The target is ribosome-binding factor A from Chloroflexota, a bacterial protein that helps the small ribosomal subunit mature. The site is a largely helical surface with an adjoining loop, where hydrophobic side chains lie among many positively charged ones.

Target sequence: MTIKAERVAELILNHLSQIFLMEARDPRLQGLTITDVQLDRELEHAQIYVNALGEDDRADDVIEALEHAQGYLRSELASRLRLRRMPLLHFHWDFSLARAMQMEELLDSIKENESLGSAGSDKQVDQGGKDEELHD

Starting design, a 91-residue minibinder: MSEAARRLAEFYRRVSGPDVAIRVVRDEDGTWYAEIRTASSNPEKNPLLAFVEYDPAKGPDAAEIYVPVISDEDAREIRDLAVEAIEEAIQ

Co-folded model of the target and the binder:
């Protein structure tokens, strides 16, 4: 992502987050956090990653609602942020927080089980996601 | 913060609402930016709200603005103050 695209992605993240906080009318869109925005080099497509803490079971319903509201959200963003051309918005659920929390819980149970003579379990950690912001 | 940056922050608050801080930076490609960020005592929590991109070789009318939707007059004032803040930082 170019340096300019990183700044525009940050603007989109911040202004769209304000729209989610103040203007969401669909209960399926309540409690959302935008975790990342990635723009292509041409500033034509924005990949928007969302999460709701501890609520990964909402992912399908939330993404369906966001896709249904895509045109409205793009129009609301354009009414608030002056860009030469507003990119198309593509929404994705970010599962990385739940995977990080599962790993932390596993590590905690390993520590408790060490005091009791325990066995660990193997779980594959998803490669999506820590610090995906700001790659050039 | 320069005098132009203080005036830009005050003007932005008046037309757009939040308290902001101005950060003037030069990127690796040599282009200058005036970044308008939320004001916070924790600098890691100063989200970007707007910016102006400026190349002094092309002059102030070529500055690109990425601002909220506001009047053309107010957008021009933000551009002009941001260019002034960048020029003061070059000095």
């Amino acid at each position: 992502m170019t340096i300019k695209a990183e700044r525009v992605a940050e603007l989109i993240l911040n202004h769209l987050s304000q729209i989610f906080l103040m203007e969401a009318r669909d209960p399926r869109l309540q409690g959302l956090t935008i975790t990342d925005v990635q723009l292509d080099r041409e500033l034509e497509h924005a990949q928007i990653y969302v999460n709701a803490l501890g609520e990964d079971d909402r992912a399908d319903d939330v993404i369906e609602a966001l896709e249904h509201a895509q045109g409205y959200l793009r129009s609301e963003l354009a009414s608030r942020l002056r860009l030469r051309r507003m990119p198309l918005l593509h929404f994705h659920w970010d599962f990385s927080l739940a995977r990080a929390m599962q790993m932390e819980e596993l590590l905690d149970s390993i520590k408790e089980n060490e005091s009791l003579g325990s066995a660990g379990s193997d779980k594959q950690v998803d490669q999506g996601g820590k610090d995906e912001e700001l790659h050039d | 913060m320069s005098e132009a940056a203080r005036r830009l922050a005050e003007f932005y608050r008046r037309v757009s609402g939040p308290d902001v801080a101005i950060r003037v930076v030069r990127d690796e490609d040599g282009t200058w930016y005036a970044e308008i960020r939320t004001a916070s005592s924790n600098p890691e929590k100063n989200p970007l709200l707007a910016f102006v991109e400026y190349d002094p070789a092309k002059g102030p009318d070529a500055a690109e603005i990425y601002v909220p939707v506001i009047s053309d007059e107010d957008a021009r004032e933000i551009r002009d103050l941001a260019v002034e803040a960048i020029e003061e930082a070059i000095q």

The binder lays its sheet against the target helix running through Ile3, Arg7, Leu11 and His15, while the loop after its fourth strand pairs with the backbone of target Arg80 and Arg82. All structures and binding outcomes here are predictions, with no measurements behind them. Each trial makes one or more swaps in the parent, the best design so far.

Trial 1, Y66F, leaves predicted binding about the same. In the fourth strand, binder Tyr66 hydrogen-bonds to target Lys4 and rests against Lys4, Val8 and Leu83. Phenylalanine loses the hydrogen bond but keeps the packing, which suggests that the ring matters more than its hydroxyl. The parent keeps tyrosine.

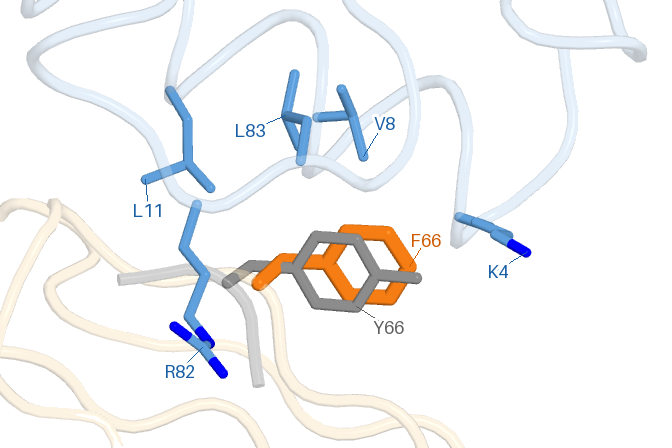
Y66F, with the old side chain gray, the new one orange, and target Lys4, Val8, Leu11, Arg82 and Leu83 blue. Throughout, dashed lines are the polar contacts of just the one model drawn; only those that persist from model to model count as bonds in the text.

In trial 2, Y33V+E35S+F51W is strongly disfavored by the calculation. In the parent, all three sheet residues meet target Arg7, Glu35 through a salt bridge, and Phe51 also covers target Val8 and Leu11. The variant cannot be placed reliably on the target. A lost ring, a lost charge or an oversized tryptophan could each be responsible.

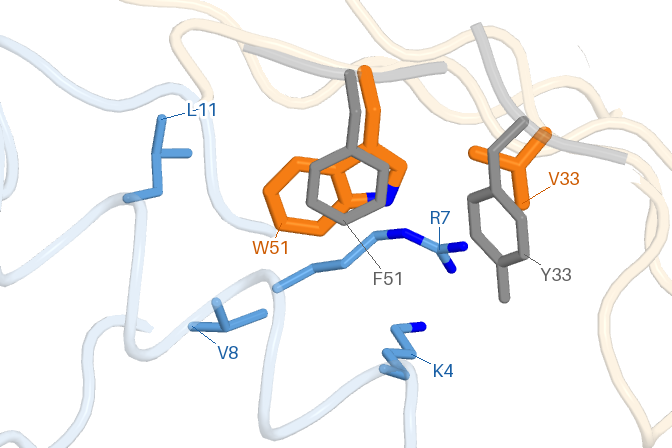
F51W and Y33V beside target Lys4, Arg7, Val8 and Leu11.

Trial 3, V67A, is predicted to improve binding and is carried forward. This binder loop residue stops packing against target Arg82 but keeps their backbone hydrogen bond. Next door, binder Pro68 gains contact with target His15, although binder Glu64 loses its salt bridge to target Lys4. The smaller side chain may let the loop settle more comfortably.

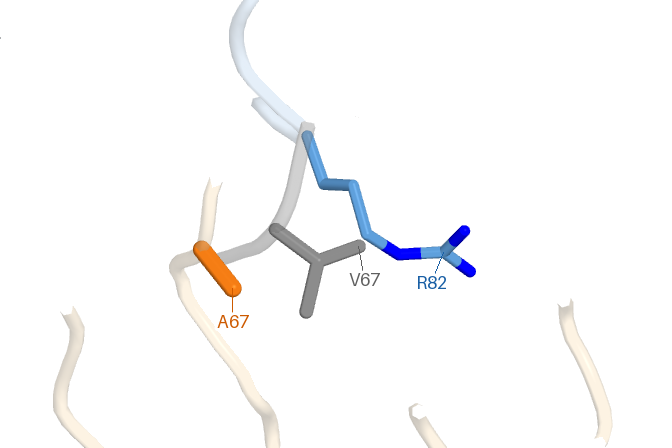
V67A next to target Arg82.

Trial 4 combines F51N+I65E and is predicted to impair binding severely, leaving no dependable model of the complex. Asparagine is a small, polar substitute for the binder ring that covered target Arg7, Val8 and Leu11, whereas binder Ile65 only grazed target Arg82. Lost hydrophobic packing is a plausible cause, but the swaps are not separated.

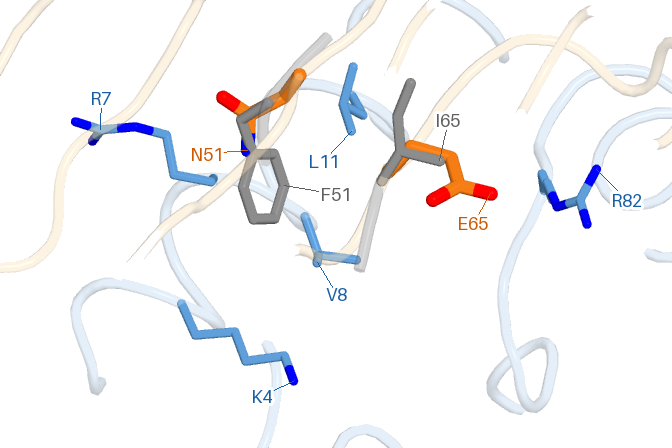
F51N and I65E with target Lys4, Arg7, Val8, Leu11 and Arg82.

With L48F in trial 5, the calculation sees little difference, and the parent stands. Like leucine, phenylalanine in this binder loop lies against target Arg7, Glu10 and Leu11. Its backbone still hydrogen-bonds to target Asn14, though no longer to Glu10. There seems to be room for a ring, but no reward for it.

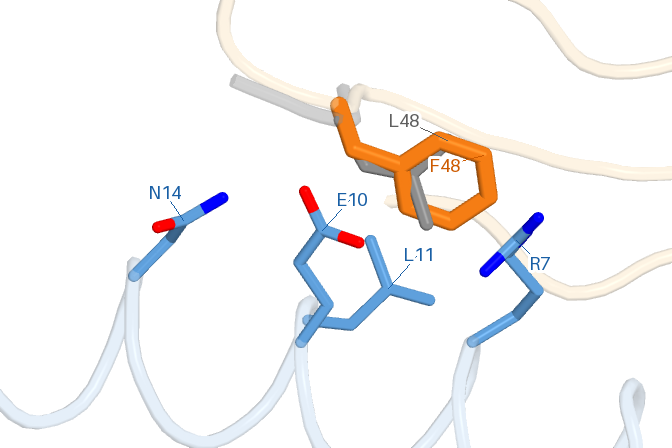
L48F among target Arg7, Glu10, Leu11 and Asn14.

Trial 6, K45G+N46R, is favored by the calculation, and both swaps join the parent. Neither loop position holds the target firmly before or after. Farther away, binder Pro68 gains packing against target Leu11 and Leu81, while binder Ala67 loses its backbone bond to target Arg82. The benefit may be indirect, perhaps through loop shape; the local contacts do not explain it.

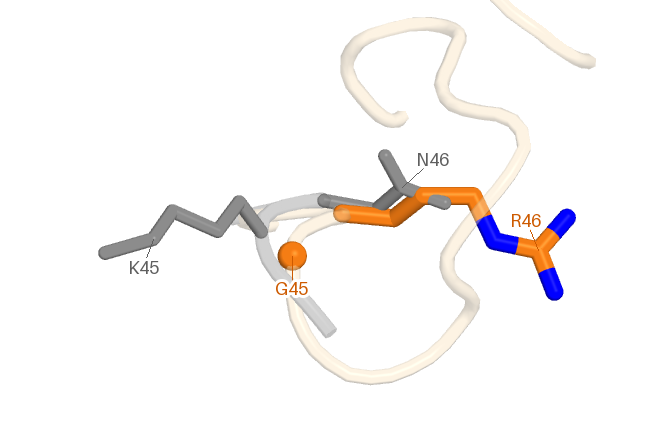
N46R and K45G, with no target residue near enough to draw.

In trial 7, L48Y+S71E sharply impairs predicted binding. Binder Leu48 had nestled against target Arg7, Glu10 and Leu11, and Ser71, in another loop, only brushed target Arg82. No trustworthy bound arrangement emerges for the variant. Since phenylalanine was tolerated at 48, burying tyrosine's hydroxyl may be costly, but the new glutamate could also be responsible.

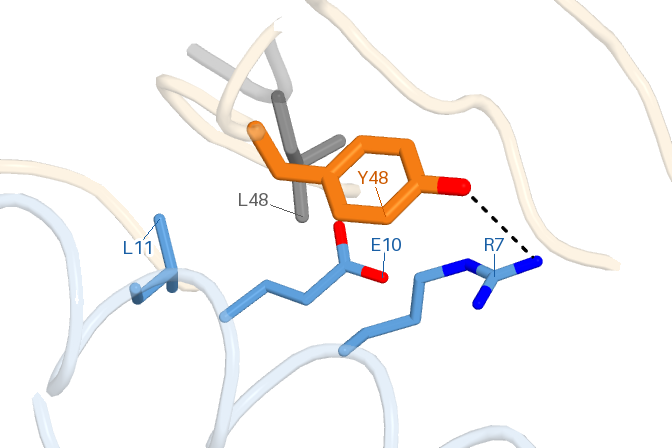
L48Y beside target Arg7, Glu10 and Leu11.

Trial 8, D27T+R37H+P68A, is heavily disfavored by the calculation. In the binder's first strand, Thr27 still touches target Ile3 but lacks aspartate's hydrogen bond to its backbone. In the second, His37 gives up arginine's salt bridge to target Glu10. Ala68 loses proline's close fit against target Leu11, His15 and Leu81. Each swap removes something, so none can be singled out.

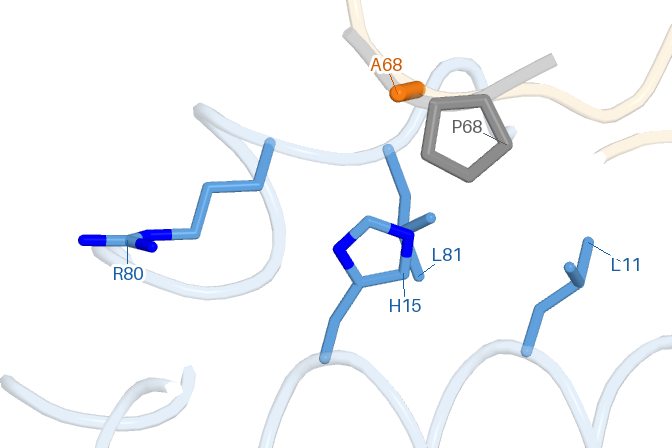
P68A with target Leu11, His15, Arg80 and Leu81.

Trial 9 repeats Y66F on the current parent, and predicted binding is essentially unchanged. The ring stays against target Lys4 and Leu83 while the hydrogen bond to Lys4 disappears. A hydrogen bond can add little when water offers both partners an alternative, which may be the case here. Tyrosine stays.

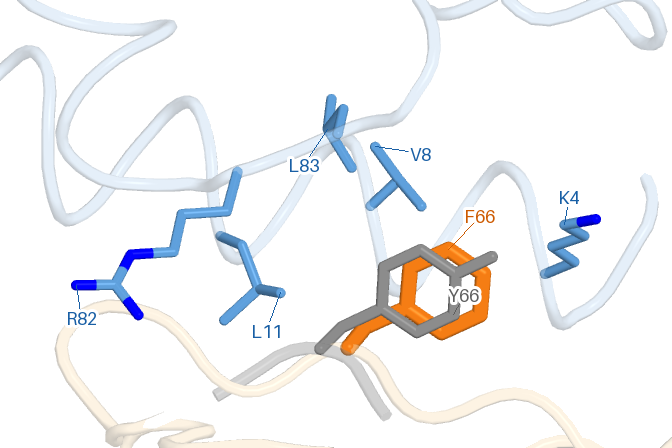
Y66F near target Lys4, Val8, Leu11, Arg82 and Leu83.

For trial 10, D27Y+Y66Q, the calculation predicts much poorer binding and finds no convincing placement. Glutamine removes the binder ring that lay against target Lys4 and Leu83, and a bulky tyrosine replaces the aspartate bonded to the backbone of target Ile3. This fits a need for a ring at 66 without proving it.

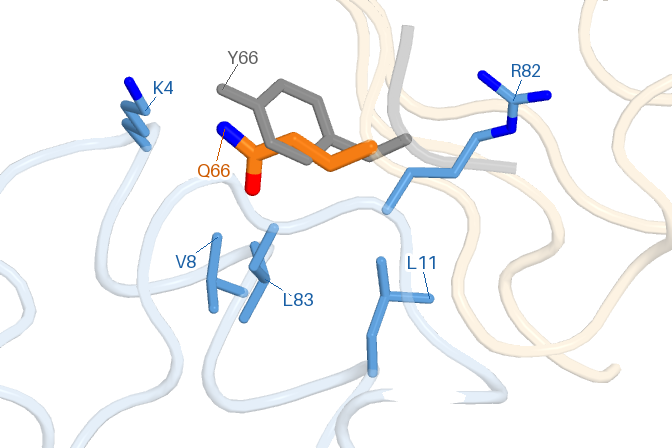
Y66Q laid onto the parent's pose, with target Lys4, Val8, Leu11, Arg82 and Leu83.

Trial 11, I65Y+A67W, is predicted to impair binding greatly. Neither binder position had much contact in the parent, and the large rings add little: Tyr65 skims target Arg82, and Trp67 skims Arg80 and Leu81. Meanwhile, binder Pro68 loses contact with target Leu11. The added bulk may disturb how the strand and loop sit.

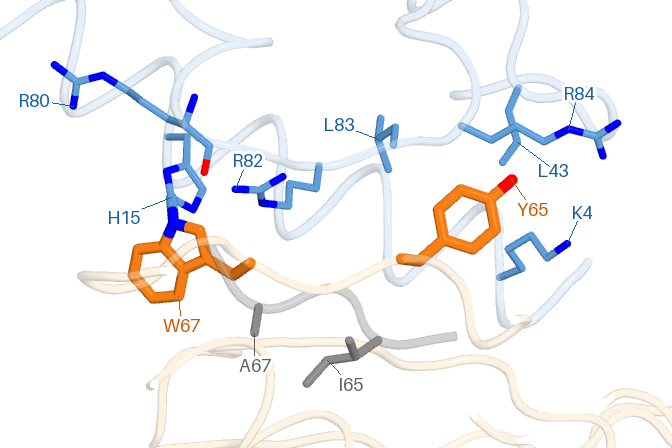
A67W and I65Y with target residues including Lys4, His15, Arg80 and Arg82.

In trial 12, L48N+E53D+P68Y is disfavored by a wide computed margin. Binder Asn48 lets go of target Arg7, Glu10 and Leu11, and binder Leu49 takes over that patch, suggesting a local rearrangement. Tyr68 retains only target His15 among proline's partners. In the third strand, the shorter Asp53 keeps the salt bridge to target Lys4 but loses the packing. The common theme is disrupted nonpolar contact.

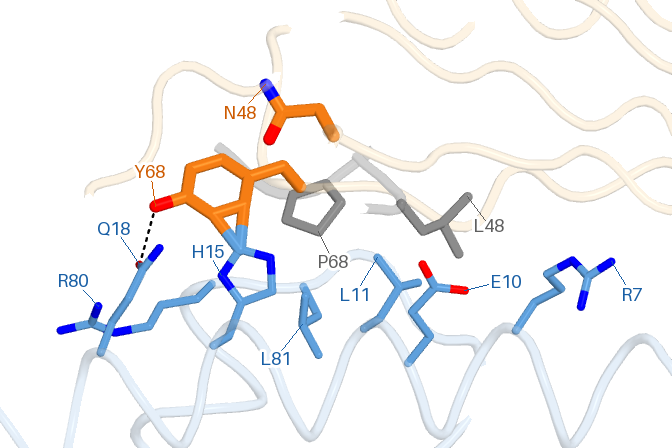
P68Y and L48N with target residues including Arg7, Glu10, Leu11, His15 and Leu81.

Trial 13, Y33E, brings a large drop in predicted binding. Binder Tyr33, in the second strand, lies against target Ile3 and Lys4, whereas glutamate scarcely reaches them or Arg7. Binder Pro68 also leaves target Leu11 and Leu81. An acid might seem suited to these basic neighbors, but it forms no salt bridge, and this lone swap suggests that the ring's packing surface is what counts.

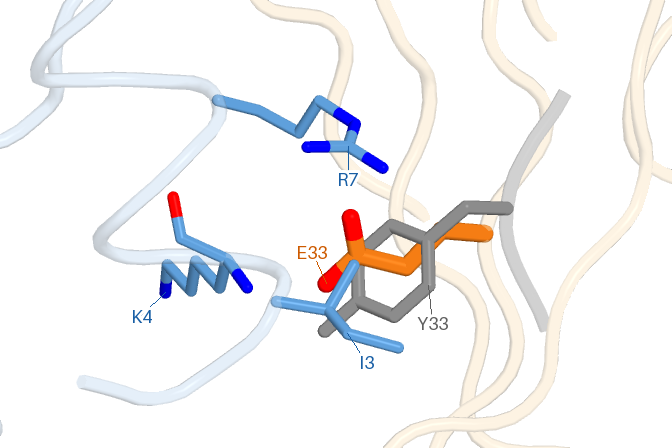
Y33E beside target Ile3, Lys4 and Arg7.

Trial 14 makes E35F+E64A+I65L, which the calculation strongly disfavors. Binder Phe35 touches target Ile3 and Arg7 but cannot replace glutamate's salt bridge to Arg7, and binder Asp27 loses its hydrogen bond to Ile3. In the fourth strand, Ala64 drops a faint contact with target Lys4 and Leu65 gains one with Arg82. The lost charge pair is a likely contributor, though it is not isolated.

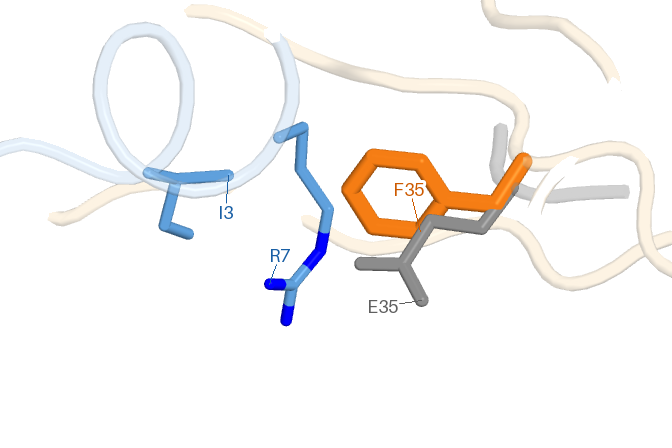
E35F next to target Ile3 and Arg7.

In trial 15, R23V+I65L+E77R is predicted to improve binding and becomes the parent. Binder Arg23, in the first strand, held a positive charge near target Arg7, and valine removes that presumed repulsion. Leu65 only brushes target Arg82, while position 77, in the binder's second helix, has no lasting target contact either way. Binder Ala67 regains its backbone bond to Arg82, although Pro68 loses some packing. Charge relief is a reasonable explanation, but the credit belongs to the set.

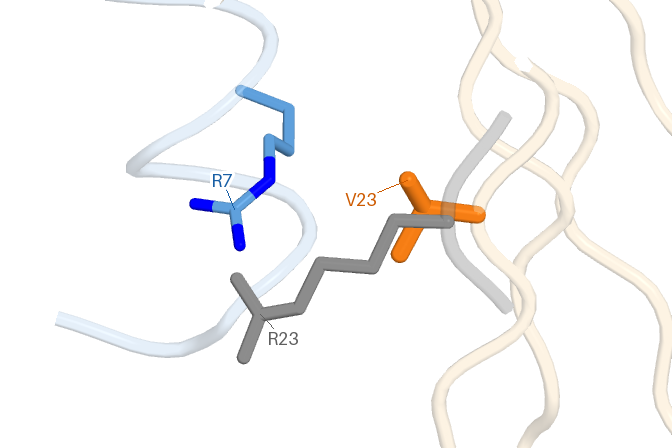
R23V near target Arg7.

Trial 16, V69L, is predicted to impair binding markedly. Binder Val69 makes a backbone hydrogen bond with target Arg80 and fits against Arg80 and Leu81. Leucine keeps the bond but loses the fit. It branches one carbon farther from the backbone, a shape that apparently suits this loop poorly.

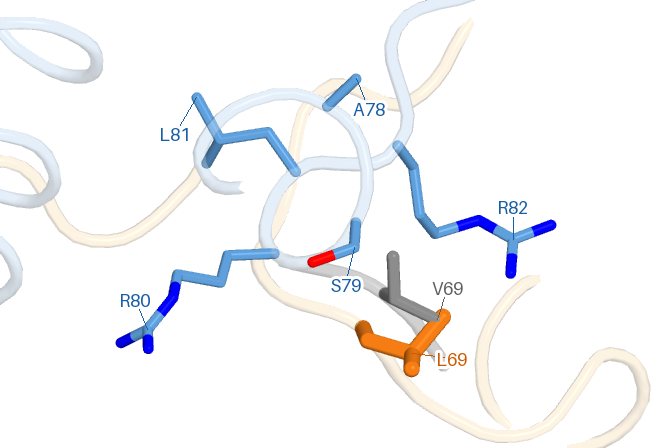
V69L along target Ala78 through Arg82.

With V69I in trial 17, predicted binding holds about level, so valine remains. Isoleucine preserves the backbone bond and the packing against target Arg80 and Leu81, and also reaches Arg82. It is the same size as leucine but branches at the beta carbon, like valine, which points to shape as the deciding feature.

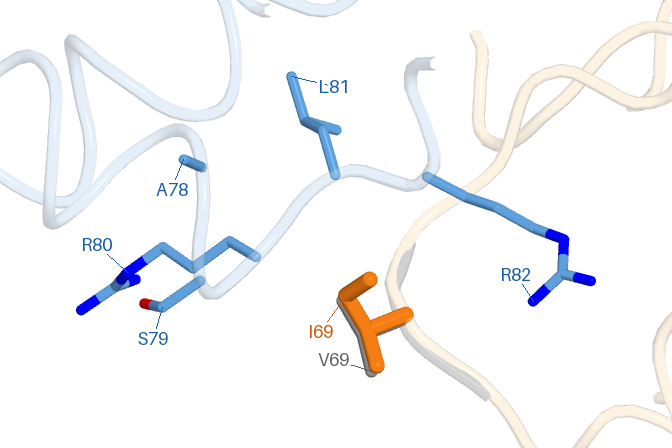
V69I along target Ala78 through Arg82.

The best design overall comes from trial 15 and carries R23V+K45G+N46R+I65L+V67A+E77R. It is predicted to bind far better than the start, with a confidently modelled interface.

Final sequence: MSEAARRLAEFYRRVSGPDVAIVVVRDEDGTWYAEIRTASSNPEGRPLLAFVEYDPAKGPDAAELYAPVISDEDARRIRDLAVEAIEEAIQ

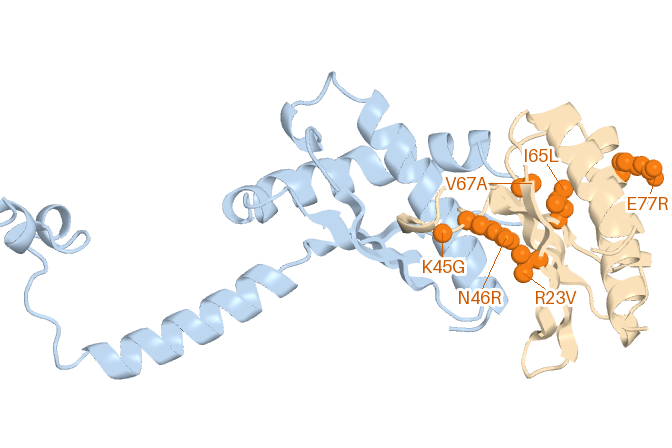
The final complex, with the target pale blue, the binder pale orange and side chains that differ from the start as orange spheres.

Against this target, the predictions favor a hydrophobic center edged with well-placed charges. Binder Leu48 and Phe51 cover the target helix around Arg7 and Leu11, while the rings of Tyr33 and Tyr66 meet target Lys4 and its neighbors. Phenylalanine serves about equally well at 48 or 66. Around them, binder Glu35, Glu53, Glu64 and Asp72 pair with target Arg7, Lys4, Arg84 and Arg82, respectively. Binder Arg37 pairs with target Glu10, and binder Asp27 bonds to the backbone of target Ile3. In the binder loop that follows target Arg80 through Arg82, the calculation prefers a small residue at 67 and a beta-branched one at 69, with proline retained between them.

The clearest things to avoid are glutamate at binder position 33 and leucine at 69. With less certainty, because the swaps came in groups, the predictions also argue against polar replacements in the hydrophobic center, large rings at 65 and 67, removing established salt bridges, and keeping a positive charge at 23 beside target Arg7.